The target is a periplasmic heavy metal sensor from Rhodospirillales.

Target sequence: MTYRFAMITLSALILCSGAAYAQEATPIPAGPALSVDELRGCLCEEPKLEAARQDIAMRRAILDERQAQLTALDGQIAQRRKTLDPNDLIGQELLKNSMAQAAALRDLIQSYVRLSLNQAVSDYNAMASNYTATCVNRPRYAYDVDMAKKDLVCPLP

Starting binder: MTLKELREADEYFQRVLKLMRLYAAGASKEKKRKTLAQAKEAAEQLKDYDGFPEANRFIRKIEKEV

In silico complex, binder last:
């Protein structure tokens, strides 16, 4: 009984080997099975992991948009440098302003957006590692999983 | 920082960049002064000027010119 349920969850753990489902030919579980209360905690952690993934995706989208903006601006600067008459004082001032904009945008990307994304990724990796250690790599009985899902209400973060 | 704070900072920063472009394109001293006032307001929303040094440097430079 226990080993069949562990094999089922290990199939899900092999999904962590290319997915979150590991472990068929895996022998008798090494530690105690997750209790119903522990399983309820694990089930309530899943939406937090999903929210963290969505948060990362939104931060990455901002980074990508700002980098595309910088690439476009750098292209405009390069083209202006090719065509600008050195004696065109107005054009030289516009070029200097564009270069200041690019420098400001690089500063935003490197000192703010990228660091914010890296922190969100680090936070998610810590959450995911803990979830793997406490929820994925421990055995469980199918009955206990069913009980944990019954009337589940997750505390707000 | 939260995602909301990041989006807000990004919006104010984008406003500052737009105003830098409008300042350079401005034809009159009156328009340049109005643009500077708007840029300073947008920069004030970025609570930590040290976090956006190049944008703040530009604003300080045009303050001297206007």

Every structure and binding outcome described here comes from computational prediction rather than measurement.

The first round tried F13W in the binder's first helix, where the phenylalanine lay against the target's A104, L105 and L108. The variant showed much poorer predicted binding. Tryptophan kept only the L108 contact, and the binder shifted, losing its M1 contacts with the target's R59 and Y112. The double ring was probably too bulky for this hydrophobic patch, and the starting design remained the reference.

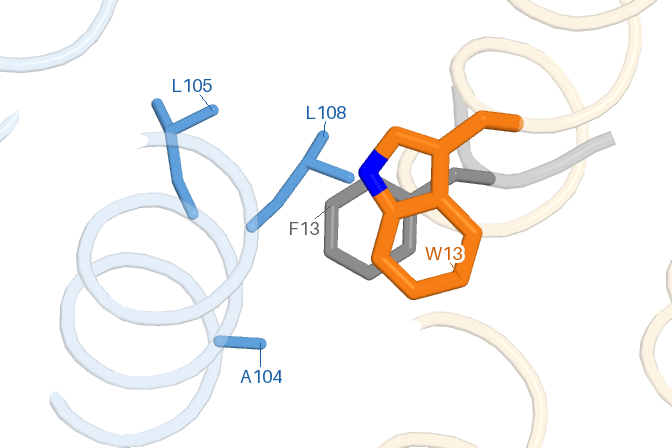
F13W beside the target's A104, L105 and L108, with the old side chain gray, the new one orange and target residues blue. In every panel, a dashed line is a polar contact in that particular model; only those that persist from model to model count as bonds in the text.

Further along that helix came M20S. The methionine touched the target's A100 and Q101, and its backbone hydrogen-bonded to N97. As a result of the swap, predicted affinity decreased. Serine made a hydrogen bond to N97 but reached neither of the other two residues, suggesting that one polar contact could not replace the surface a longer side chain covered.

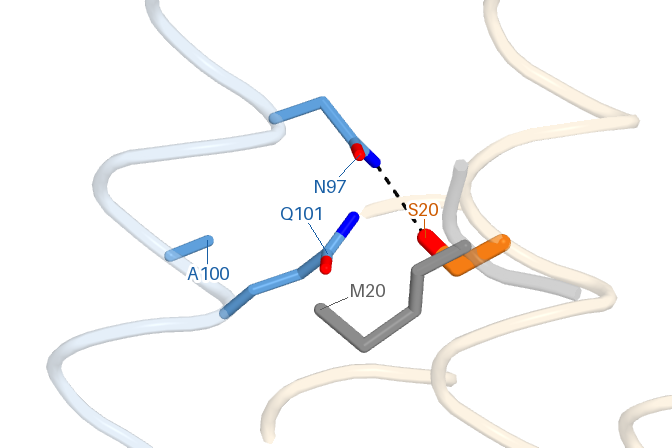
M20S with the target's N97, A100 and Q101.

D10Y replaced a first-helix aspartate that formed a salt bridge with the target's R66. Carrying it, the binder was predicted to be severely impaired relative to the reference. The variant could not be placed reliably on the target, so its contacts were unknown. Losing the negative charge opposite the arginine was the likely cause.

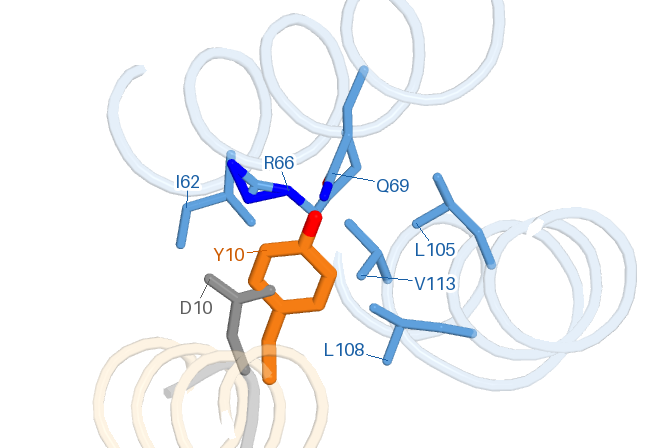
D10Y laid onto the reference pose, near the target's I62, R66 and Q69.

F52L changed the loop before the binder's third helix, where the phenylalanine rested on the target's L108 and Y112. Predicted affinity after this swap improved. Leucine kept both partners, while the binder's G51 gained a backbone hydrogen bond to the target's S111, and its L6 reached the target's S116. A smaller hydrophobic side chain may have let the loop settle closer. F52L became part of the reference.

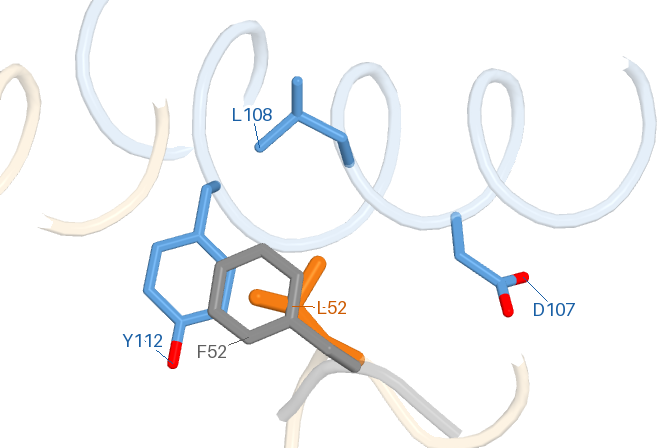
F52L with the target's D107, L108 and Y112.

I59V shortened a third-helix residue that had no consistent contact with the target. The variant was expected to bind more tightly than the reference. Valine made no lasting contact either, but the binder's R21 gained a hydrogen bond to the target's Q101, while its Q14 lost one to Q69. That trade did not clearly explain the gain, which may have come from packing within the binder. The reference now carried F52L and I59V.

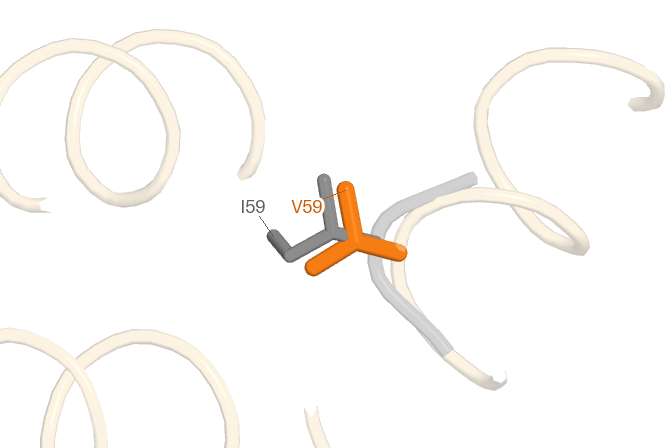
I59V, with no target residue close enough to be drawn.

D10K put lysine in place of the aspartate paired with the target's R66. This variant showed far poorer modelled binding and had no dependable position on the target. A positive charge facing arginine would be repelled, but neutral tyrosine had also fared badly, so the missing salt bridge was the simplest explanation for both.

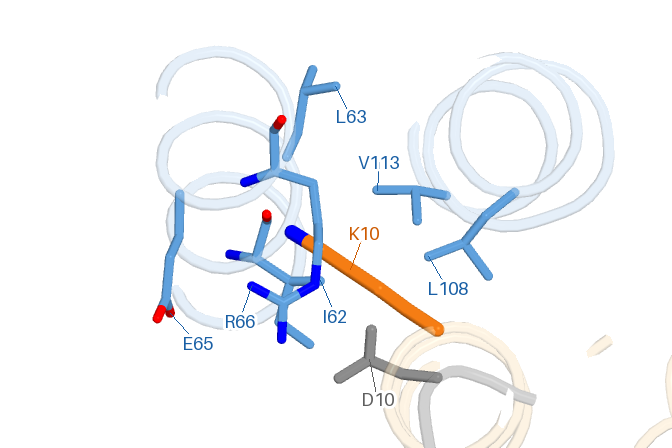
D10K laid onto the reference pose, near the target's I62, E65 and R66.

A55V enlarged a third-helix alanine that only grazed the target's A104. With this swap, predicted affinity fell sharply, and the alanine stayed. Valine's contact with A104 was just as marginal, and the binder's R21 and Q14 traded hydrogen bonds back again. Those small changes hardly explained so large a drop. Valine branches right next to the backbone, so it may have crowded the site or suited the helix less well.

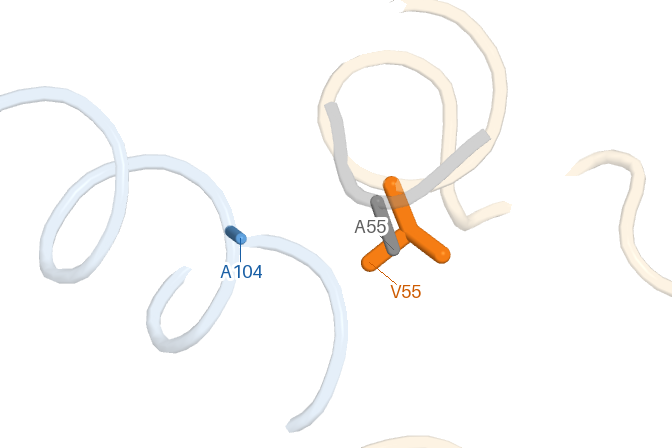
A55V next to the target's A104.

F13W was then tried on the updated reference, where the phenylalanine still sat on the target's A104, L105 and L108. The binder was again predicted to be heavily impaired, and this time no trustworthy binding arrangement emerged. The two adopted swaps had apparently made no extra room for tryptophan.

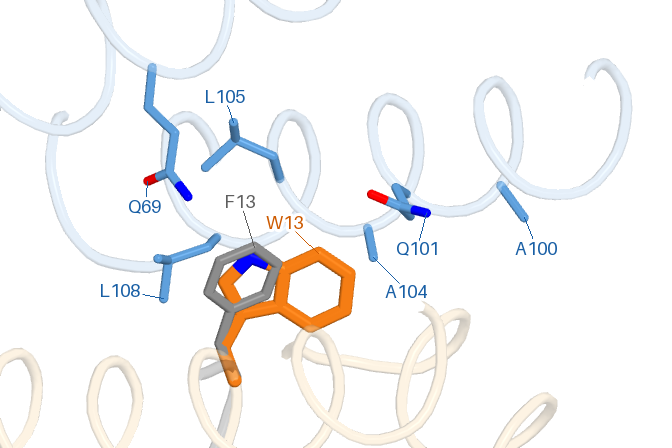
F13W laid onto the reference pose, near the target's A104, L105 and L108.

A24L altered a first-helix alanine that touched the target's N97. Computed affinity after the swap was reduced, and it was dropped. Leucine kept N97 and also reached the target's L94, so the contacts alone did not account for the loss. Touching more of the target did not guarantee a better design.

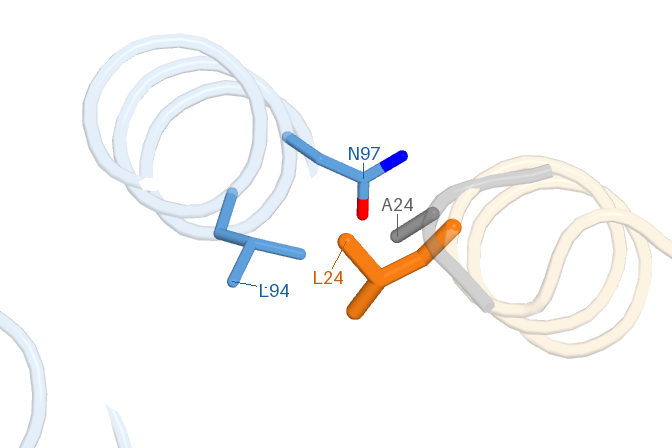
A24L with the target's L94 and N97.

T2S changed a threonine in the binder's opening loop that just brushed the target's R59. The variant was expected to bind about as well as the reference, which was left as it was. Serine made the same faint contact, so threonine's extra methyl group probably contributed little.

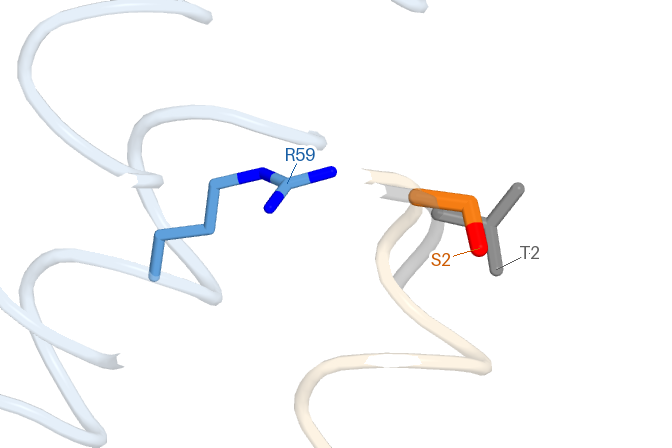
T2S near the target's R59.

Y49P swapped a tyrosine in the loop before the third helix, at the fringe of the target's Y112. The variant showed essentially unchanged predicted binding and was not adopted. Proline stayed in similarly light contact with Y112. The loop seemed to need no aromatic ring here and to tolerate a more constrained backbone.

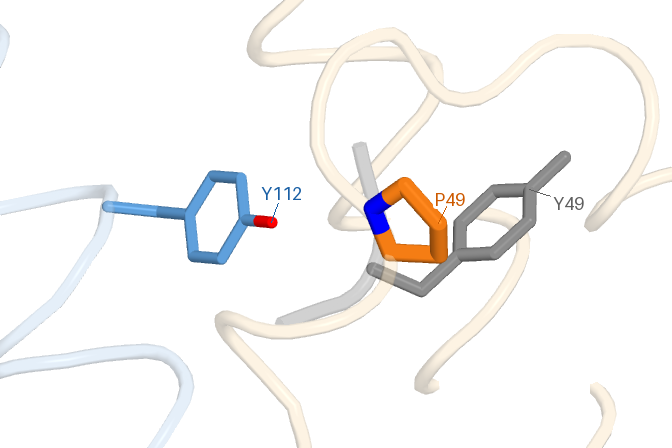
Y49P near the target's Y112.

F58Y added a hydroxyl to a third-helix phenylalanine that skimmed the target's N97. As a result, predicted affinity decreased, so the phenylalanine was retained. Tyrosine came no closer to a firm contact, and the binder's A24 lost touch with N97. The hydroxyl may have disturbed the packing between the binder's helices, though the contacts gave little to go on.

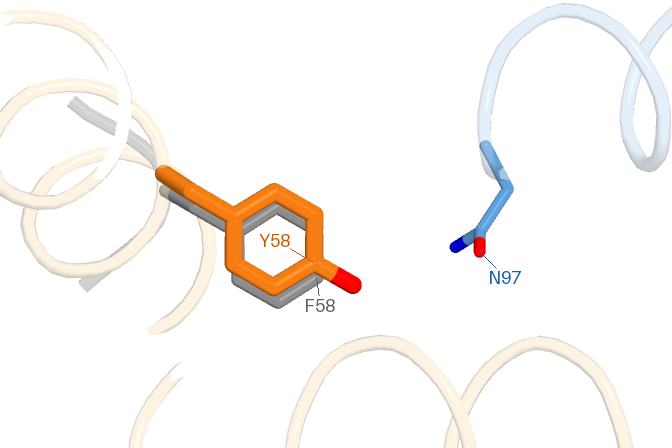
F58Y near the target's N97.

Y23E introduced a negative charge in the first helix, where the tyrosine had only a glancing contact with the target's N97. Carrying it, the binder was about level with the reference in predicted binding, and the swap was set aside. Glutamate was equally peripheral, which probably explained why such different chemistry mattered so little.

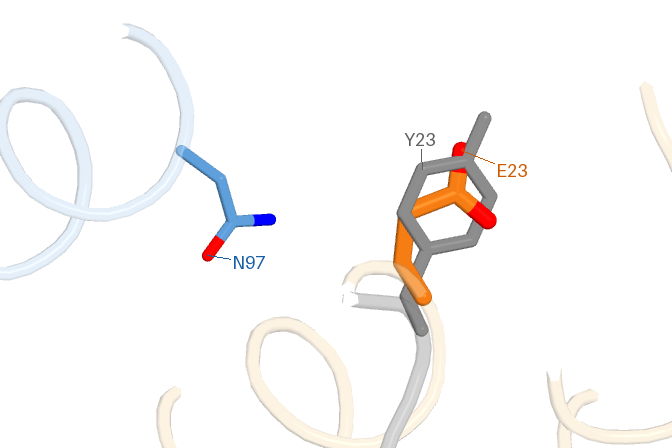
Y23E near the target's N97.

M20H returned to the methionine that covered the target's A100 and Q101 and bonded through its backbone to N97. Modelled affinity after the swap was roughly unchanged, and the reference stood. Histidine preserved those contacts and added hydrogen bonds to N97. The binder's Y23 also engaged the target's E93 and N97, although its R21 lost the bond to Q101 and its A24 left N97. Taken with the serine result, this suggested that reaching A100 and Q101 mattered more than extra hydrogen bonds.

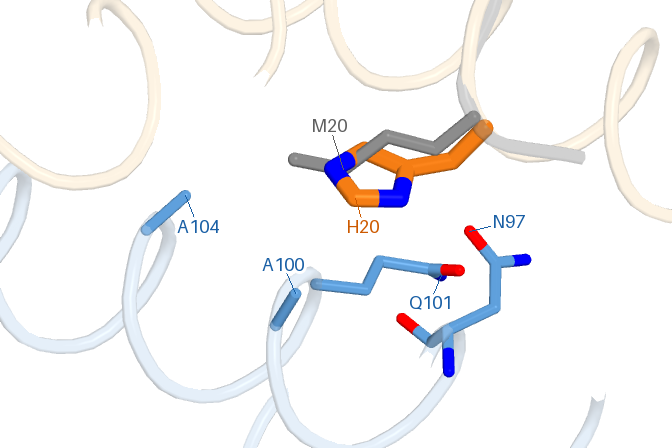
M20H with the target's N97, A100 and Q101.

F13H placed a smaller, more polar ring where phenylalanine met the target's A104, L105 and L108. The variant was expected to bind less tightly than the reference and was not kept. Histidine touched all three and hydrogen-bonded to the backbone of A104 and L105, yet burying polar atoms on a greasy patch probably cost more than those bonds returned. Alongside tryptophan, it pointed to a site sensitive to both size and polarity.

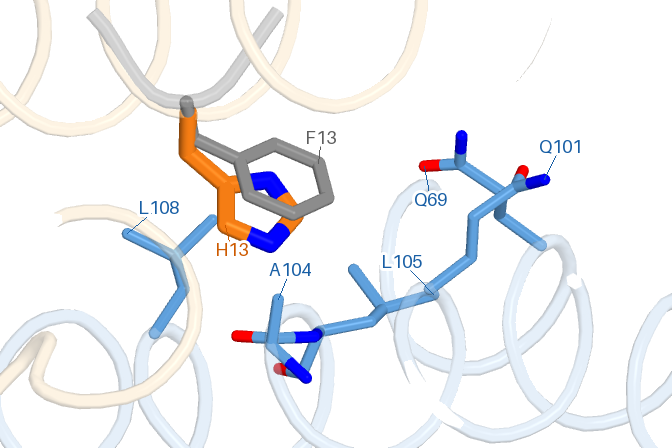
F13H with the target's A104, L105 and L108.

L52I exchanged the loop leucine, by now nestled against the target's D107, L108 and Y112, for its isomer. The variant showed much poorer predicted binding, so leucine stayed. Isoleucine held on to Y112 alone. Leucine and phenylalanine both branch one carbon further from the backbone, and that shape probably helped them reach L108.

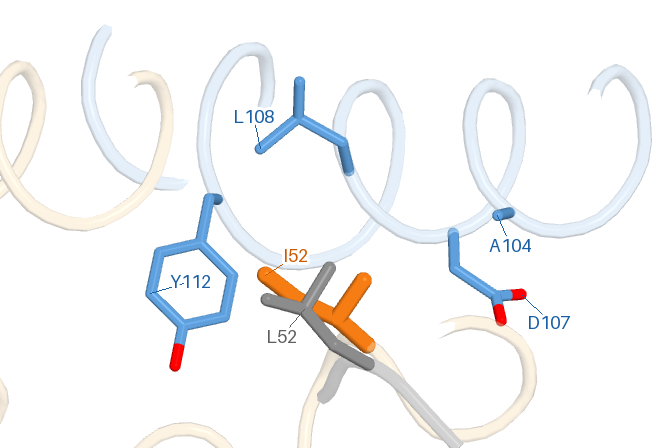
L52I with the target's D107, L108 and Y112.

The best design overall carried F52L and I59V. It was predicted to bind far better than the starting binder, with a confidently modelled interface.

Final binder: MTLKELREADEYFQRVLKLMRLYAAGASKEKKRKTLAQAKEAAEQLKDYDGLPEANRFVRKIEKEV

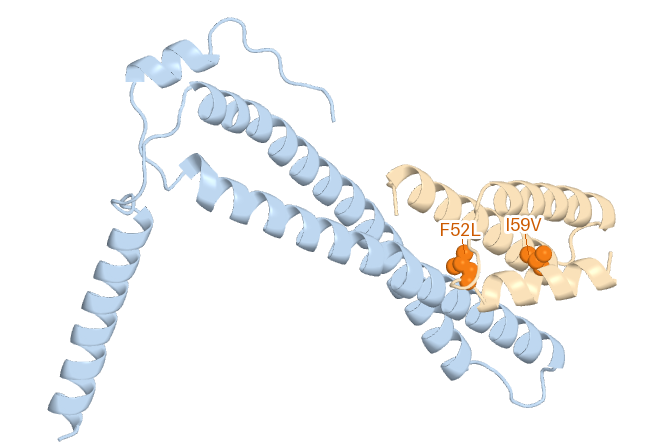
The final complex, with the target pale blue, the binder pale orange and the side chains that differ from the start as orange spheres.

On this target's helical surface, the predictions favor three anchors in the binder: aspartate at position 10 to pair with the target's R66, phenylalanine at 13 against its A104, L105 and L108, and leucine at 52 against its D107, L108 and Y112. Binder position 20 needs enough length to cover the target's A100 and Q101, which methionine and histidine both supplied. The binder's L3 and L6, never varied, added hydrophobic contacts around the target's M58, I62 and V113.

Around that core, the predictions favor alanine at binder positions 24 and 55, phenylalanine at 58 and valine at 59, while peripheral positions 2, 23 and 49 tolerated the swaps tried. They argue against removing the negative charge at 10, putting a larger or more polar ring at 13, shortening 20 to serine, or branching next to the backbone at 52 or 55.